Editing a nanobody against 8-oxo-dGTP diphosphatase

The target was 8-oxo-dGTP diphosphatase from Bacteroidota: MLYVTCALIIHQEKILICQRSEKMKLPLKWEFPGGKIEAGESKKDCLIREIKEELHLDIEVNEPLQMVEHHYIDFSLQLFPFVCTVIAGELTPQEHAQAIWVSRQQLMNYDWAEADIPIVKEFLSGNIIKD

The starting nanobody, numbered sequentially along its chain, was: DVQLVESGGGLVQAGGSLRLSCAASGFTLKDYYTYWGRQAPGKGREWVSDILNDGGIAYYASSVKGRFTISRDNAKNTLYLQMNNLKPEDTALYYCVKRTGDGTYGDHVWGQGTQVTVSS

Co-folded model of the target and the binder:
Amino acid sequence: MLYVTCALIIHQEKILICQRSEKMKLPLKWEFPGGKIEAGESKKDCLIREIKEELHLDIEVNEPLQMVEHHYIDFSLQLFPFVCTVIAGELTPQEHAQAIWVSRQQLMNYDWAEADIPIVKEFLSGNIIKD
Amino acid sequence: DVQLVESGGGLVQAGGSLRLSCAASGFTLKDYYTYWGRQAPGKGREWVSDILNDGGIAYYASSVKGRFTISRDNAKNTLYLQMNNLKPEDTALYYCVKRTGDGTYGDHVWGQGTQVTVSS
Repeated sequence: MLYVTCALIIHQEKILICQRSEKMKLPLKWEFPGGKIEAGESKKDCLIREIKEELHLDIEVNEPLQMVEHHYIDFSLQLFPFVCTVIAGELTPQEHAQAIWVSRQQLMNYDWAEADIPIVKEFLSGNIIKD
Repeated sequence: DVQLVESGGGLVQAGGSLRLSCAASGFTLKDYYTYWGRQAPGKGREWVSDILNDGGIAYYASSVKGRFTISRDNAKNTLYLQMNNLKPEDTALYYCVKRTGDGTYGDHVWGQGTQVTVSS
């Protein structure tokens, strides 16, 4: 069981989405960026660290979304999503095949990793887009 | 197998310089995202600097920009951090990190770190 945070990062009414590389598990699937929680690390601190490492962005971590438990063939995870906003930095993806800003209307047009789909649906069911 | 071994830390007076090394074994340094981080006493982990695999472009935390320089020697499989004009607030355990490259589900390989102490 993996314990993972992810960030639904909103900037100028767009949402940051990341494509997994061909080398990764779930190759070329789309995900919200984040990472595994380290021992003694809060979810918020984990997310700030991971987004800085992966994308060179400084973020503010805001309200949580509903946790997703998902069982893939080879692994299972609990995914803890948070709505976030950009404080500073220039988007520079370090490992992802690409990282792009998309509109709310475009979110369902992407080939999401299965665990991320409930997060997309929860966000779209709300009427809030935050900076 | 996969190891990161840091060296070059020590006690230095403010305004001084140190050069840190991170020797990588068990993998080819340029093929994976690796970076320098630090952890001051009682603080969380802070990303300090990385260098892009394909272009050699370096990035720095705002607190160290202009004072620190990252470099990579692919022949020696070693990452370096030249630290100039050191300040007491730079006191920390400095470590290098390798990511496994699996995005949100990836692991980290952490070096044990090398202590840097800057006296006033």

All structures and outcomes here were predicted by computer, and none was measured in a laboratory.

The first variant, R99->S in CDR3, was predicted to destabilize the complex severely. Arginine had formed salt bridges with target E50, E53, E54 and E95, and with serine the binder could not be placed reliably. This acidic cluster probably needed a positive partner, and the starting design remained the incumbent.

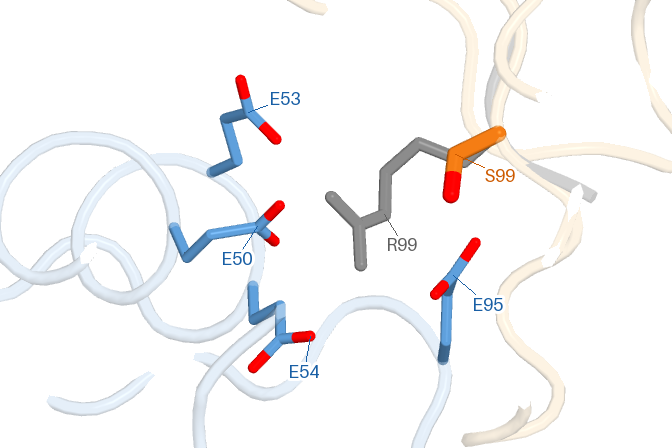
R99->S laid onto the incumbent's pose, with the old side chain gray, the new one orange and target E50, E53, E54 and E95 blue. Here and below, any dashes link polar atoms that lie close in one sampled model; only those that persist from model to model count as bonds in the text.

G106->A, also in CDR3, was predicted to stabilize the complex and was carried forward. Glycine had grazed target K36, and alanine grazed both K36 and E95. Binder Y105 gained packing on target V4, binder R99 shifted its packing from target E95 to E53, and binder G101 lost a backbone hydrogen bond to E95. The methyl group may have acted mainly by shaping the loop.

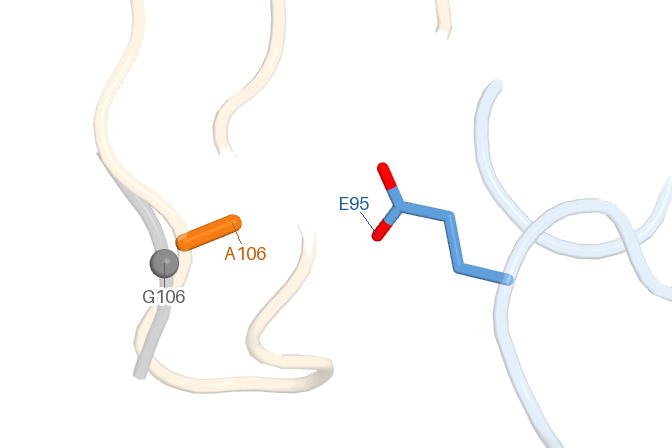
G106->A beside target E95.

In CDR2, Y59->R stabilized the modelled complex and joined the incumbent. Tyrosine had rested against target H56 and T92, whereas arginine kept the H56 packing and hydrogen-bonded to target H56 and Q94. A long hydrogen-bond donor seemed to suit these polar loops. Elsewhere, binder D50 lost its bond to H56, and binder R45 gained a salt bridge with target E41 while nearing the like charge of target R49.

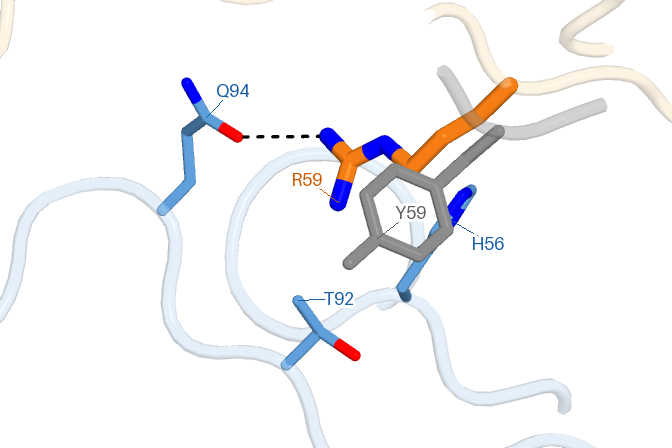
Y59->R with target H56, T92 and Q94.

The CDR3 edit D102->Y was predicted to destabilize the complex greatly. Aspartate had made salt bridges with target R20 and K25 and packed against M24. The variant had no dependable pose, plausibly because a bulky, neutral ring could not replace that charge pairing.

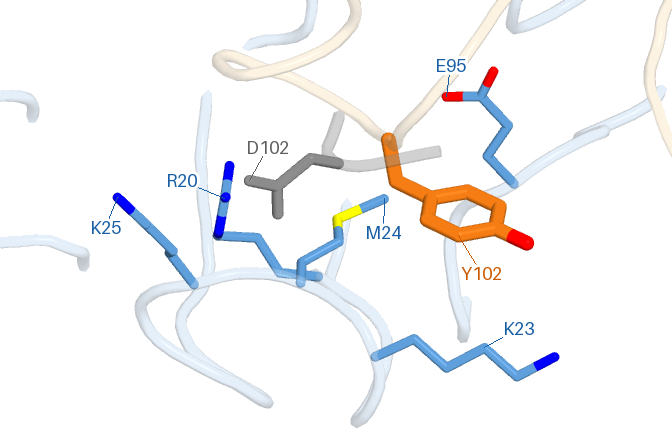
D102->Y near target R20, M24 and K25.

For Y33->H in CDR1, the prediction was a sharply destabilized complex. Tyrosine had lain against target E53 and Q94, and histidine left the binder's placement uncertain. The smaller, more polar ring may have covered that surface poorly.

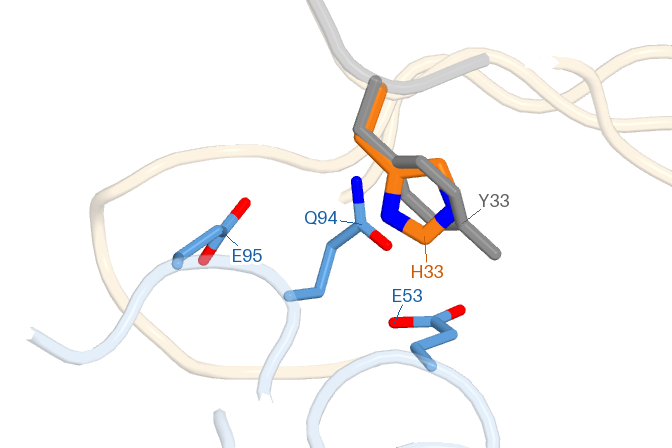
Y33->H laid onto the incumbent's pose, with target E53, Q94 and E95.

Back in CDR3, D102->L strongly destabilized the predicted complex. Leucine was closer to aspartate in size but could not form salt bridges with target R20 and K25, and no reliable pose emerged. Together with the tyrosine variant, this pointed to lost charge more than added bulk.

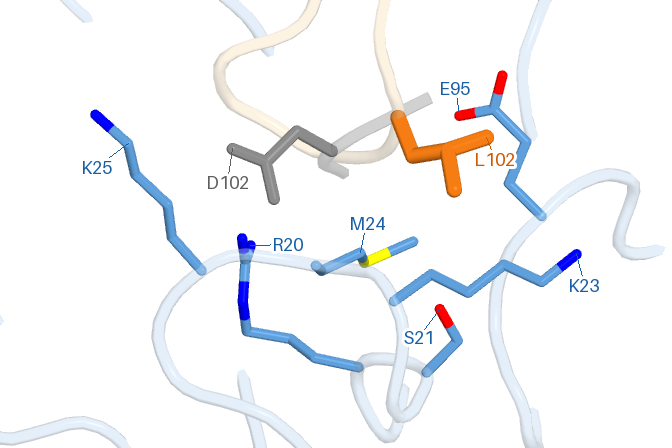
D102->L near target R20, M24 and K25.

Y105->V in CDR3 brought a large predicted destabilization. The tyrosine had packed against target V4, R20 and F75, and with valine the binding arrangement was unresolved. Hydrophobic character alone was apparently insufficient without the reach and flat face of the ring.

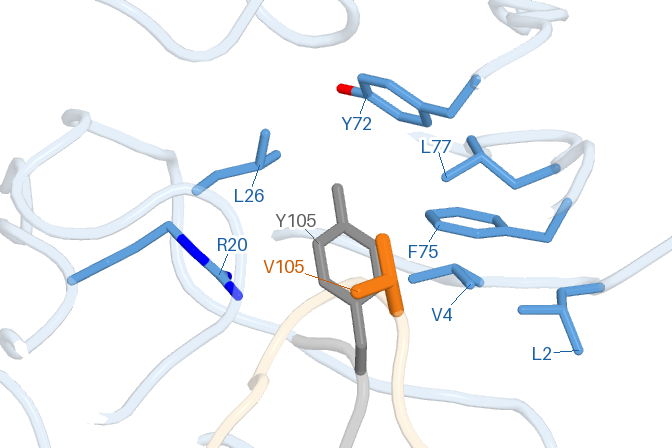
Y105->V among target V4, R20, F75 and L77.

The CDR1 edit Y33->L was predicted to destabilize the complex. Leucine only brushed target E53 and Q94, where tyrosine had packed, and among other shifts binder R45 lost its salt bridge with target E41. The penalty was milder than with histidine, perhaps because leucine retained some nonpolar bulk.

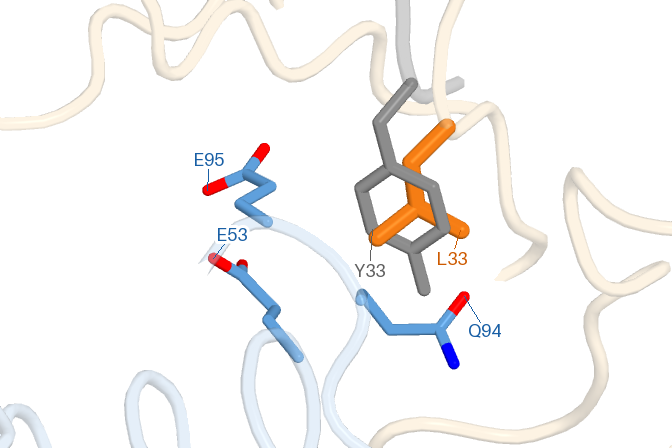
Y33->L beside target E53, Q94 and E95.

With G103->K in CDR3, the computed complex was heavily destabilized. Glycine had sat in light contact with target R20, M24, E31, G34, E54, E95 and H96. Despite the nearby glutamates, lysine yielded no trustworthy pose, suggesting that there was too little room for it.

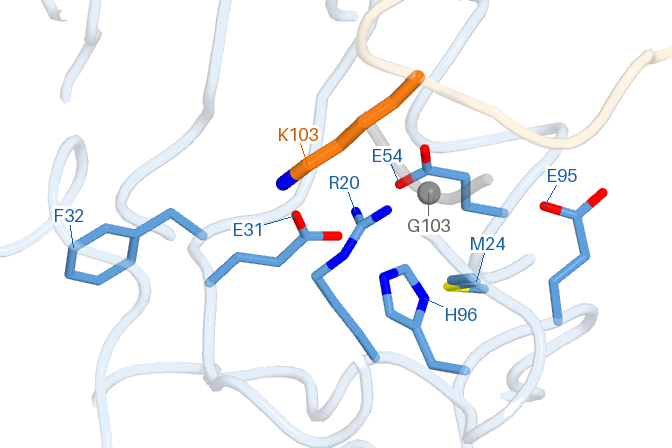
G103->K laid onto the incumbent's pose, amid target R20, E31, E54 and E95.

G103->L, at the same position, was also predicted to destabilize the complex severely. Leucine did pack against target R20, M24, E54, E95 and H96, but binder D102 lost its salt bridge with target K25 and binder T104 its packing on target E31. Filling the space around glycine probably disturbed its neighbours by more than the new contacts repaid.

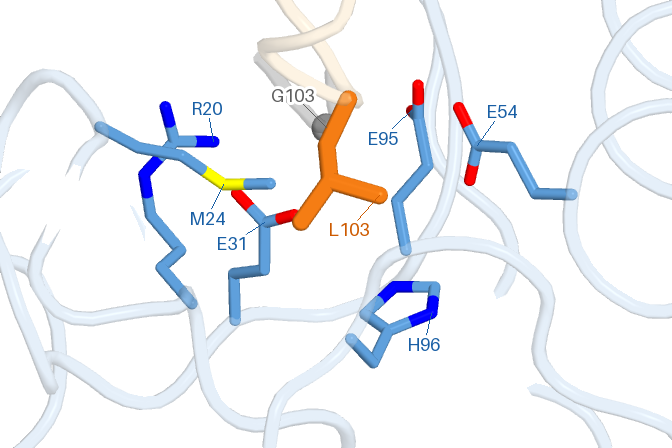
G103->L amid target R20, M24, E54, E95 and H96.

L52->T in CDR2 left predicted stability about the same, and the incumbent stayed. Leucine had only skimmed target Q94, and threonine made no lasting contact, although binder D50 regained its hydrogen bond to target H56. The position appeared peripheral.

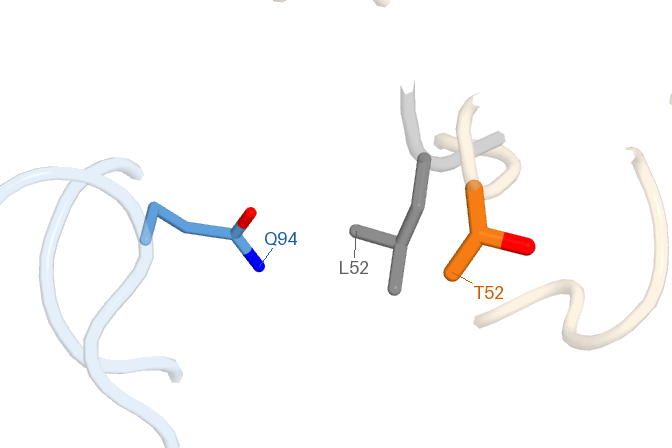
L52->T near target Q94.

The CDR3 edit D107->E made little difference to computed stability and was not kept. Aspartate had formed a salt bridge with target K36, which the longer glutamate merely grazed. That bridge may have contributed little, or a nearby negative charge may have sufficed.

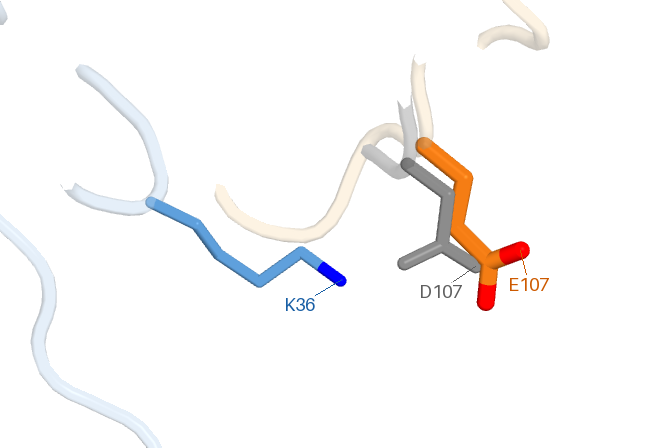
D107->E beside target K36.

One residue along, H108->N was predicted to destabilize the complex greatly. Histidine had hydrogen-bonded to R49 and E53 on a target helix, and the variant could not be positioned with confidence. Asparagine can also donate and accept hydrogen bonds, but perhaps lacked the reach or geometry to link these partners.

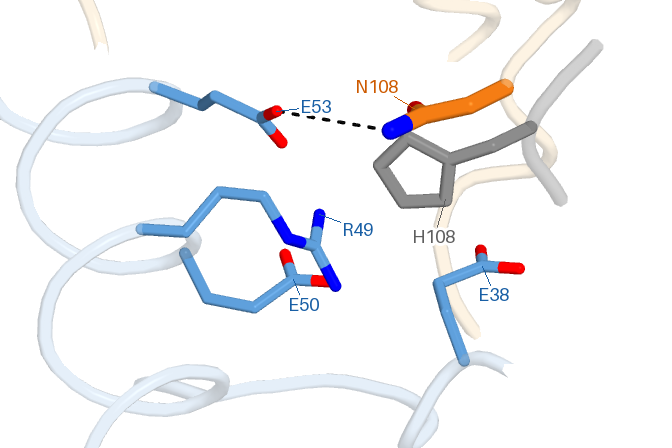
H108->N with target E38, R49, E50 and E53.

Y33->T in CDR1 sharply destabilized the modelled complex. Where tyrosine had covered target E53 and Q94, the short threonine gave no settled pose. As with histidine and leucine, the likely shortfall was the loss of a broad packing surface.

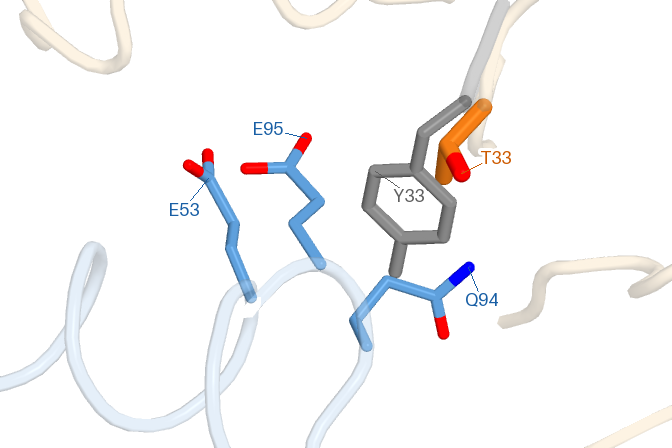
Y33->T laid onto the incumbent's pose, with target E53, Q94 and E95.

The CDR3 variant T104->R was predicted to stabilize the complex and became the incumbent. Threonine had hydrogen-bonded to target E31 and packed against E31, P33 and G34. Arginine formed salt bridges with target E31 and D116, extended the packing to V4 and L79, and hydrogen-bonded to the backbone of F32 and, through its own backbone, that of K36. Binder Y105 also gained packing on target K25. A long carbon chain with a positive tip seemed well matched to this partly hydrophobic, partly acidic site.

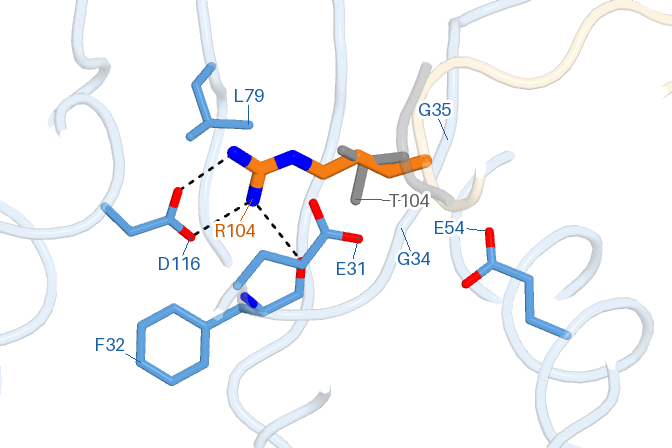
T104->R among target E31, F32, G34, L79 and D116.

Reversing a CDR3 charge with R99->E caused a large predicted destabilization. The salt bridges to target E50, E53, E54 and E95 gave way to a negative charge close to those same residues. The probable repulsion reinforced what serine had suggested about the need for a positive side chain.

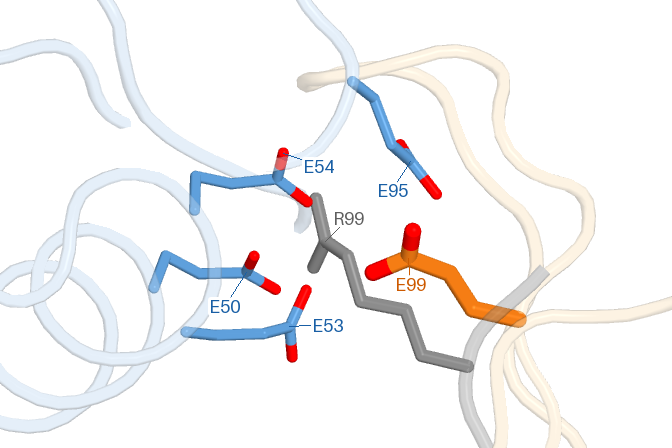
R99->E facing target E50, E53, E54 and E95.

D54->G in CDR2 was predicted to leave stability essentially unchanged and was not adopted. Neither residue made persistent contact with the target, which likely explained the indifference.

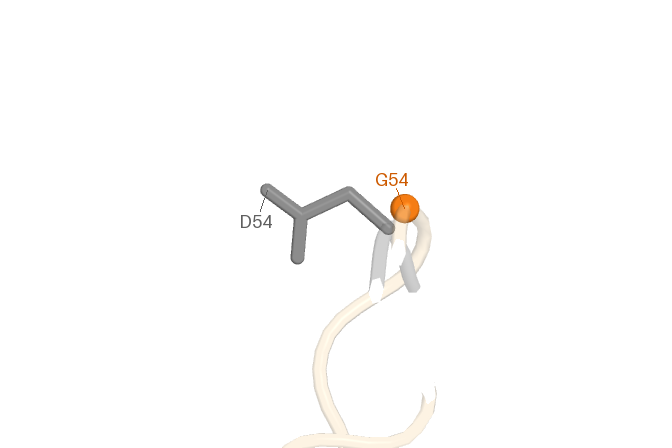
D54->G, with no target residue close enough to draw.

The best design combined G106->A, Y59->R and T104->R, and was predicted to form a far more stable complex than the start, with a confidently modelled interface. Its sequence was: DVQLVESGGGLVQAGGSLRLSCAASGFTLKDYYTYWGRQAPGKGREWVSDILNDGGIARYASSVKGRFTISRDNAKNTLYLQMNNLKPEDTALYYCVKRTGDGRYADHVWGQGTQVTVSS

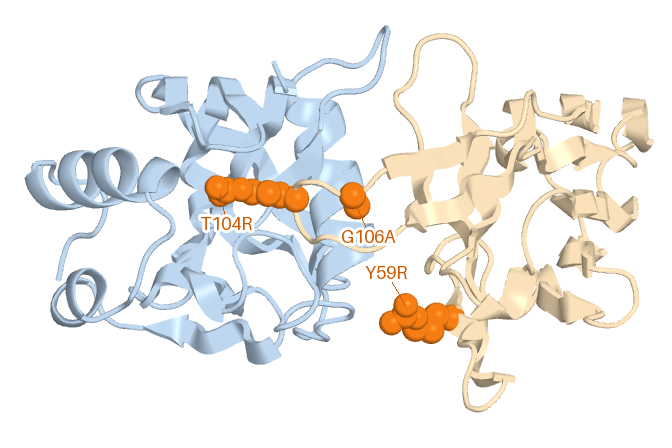
The whole final complex, with the target pale blue, the binder pale orange and the side chains of binder R59, R104 and A106 as orange spheres.

The predictions favored a binder whose CDR3 matched the target's charges locally. That meant arginine at 99 against the glutamate cluster, aspartate at 102 against target R20 and K25, and arginine at 104 reaching target E31 and D116. They also favored tyrosine at binder positions 33 and 105 for broad packing, histidine at 108 for hydrogen bonds to the target helix, and alanine over glycine at 106. Arginine was preferred at binder position 59, although only its packing against target H56 persisted in the final model.

Binder positions 52, 54 and 107 tolerated the edits tried without benefit. The changes to avoid, by these predictions, were removing the charge at 99 or 102, shrinking the aromatic side chains at 33, 105 or 108, and putting a large residue in place of binder G103.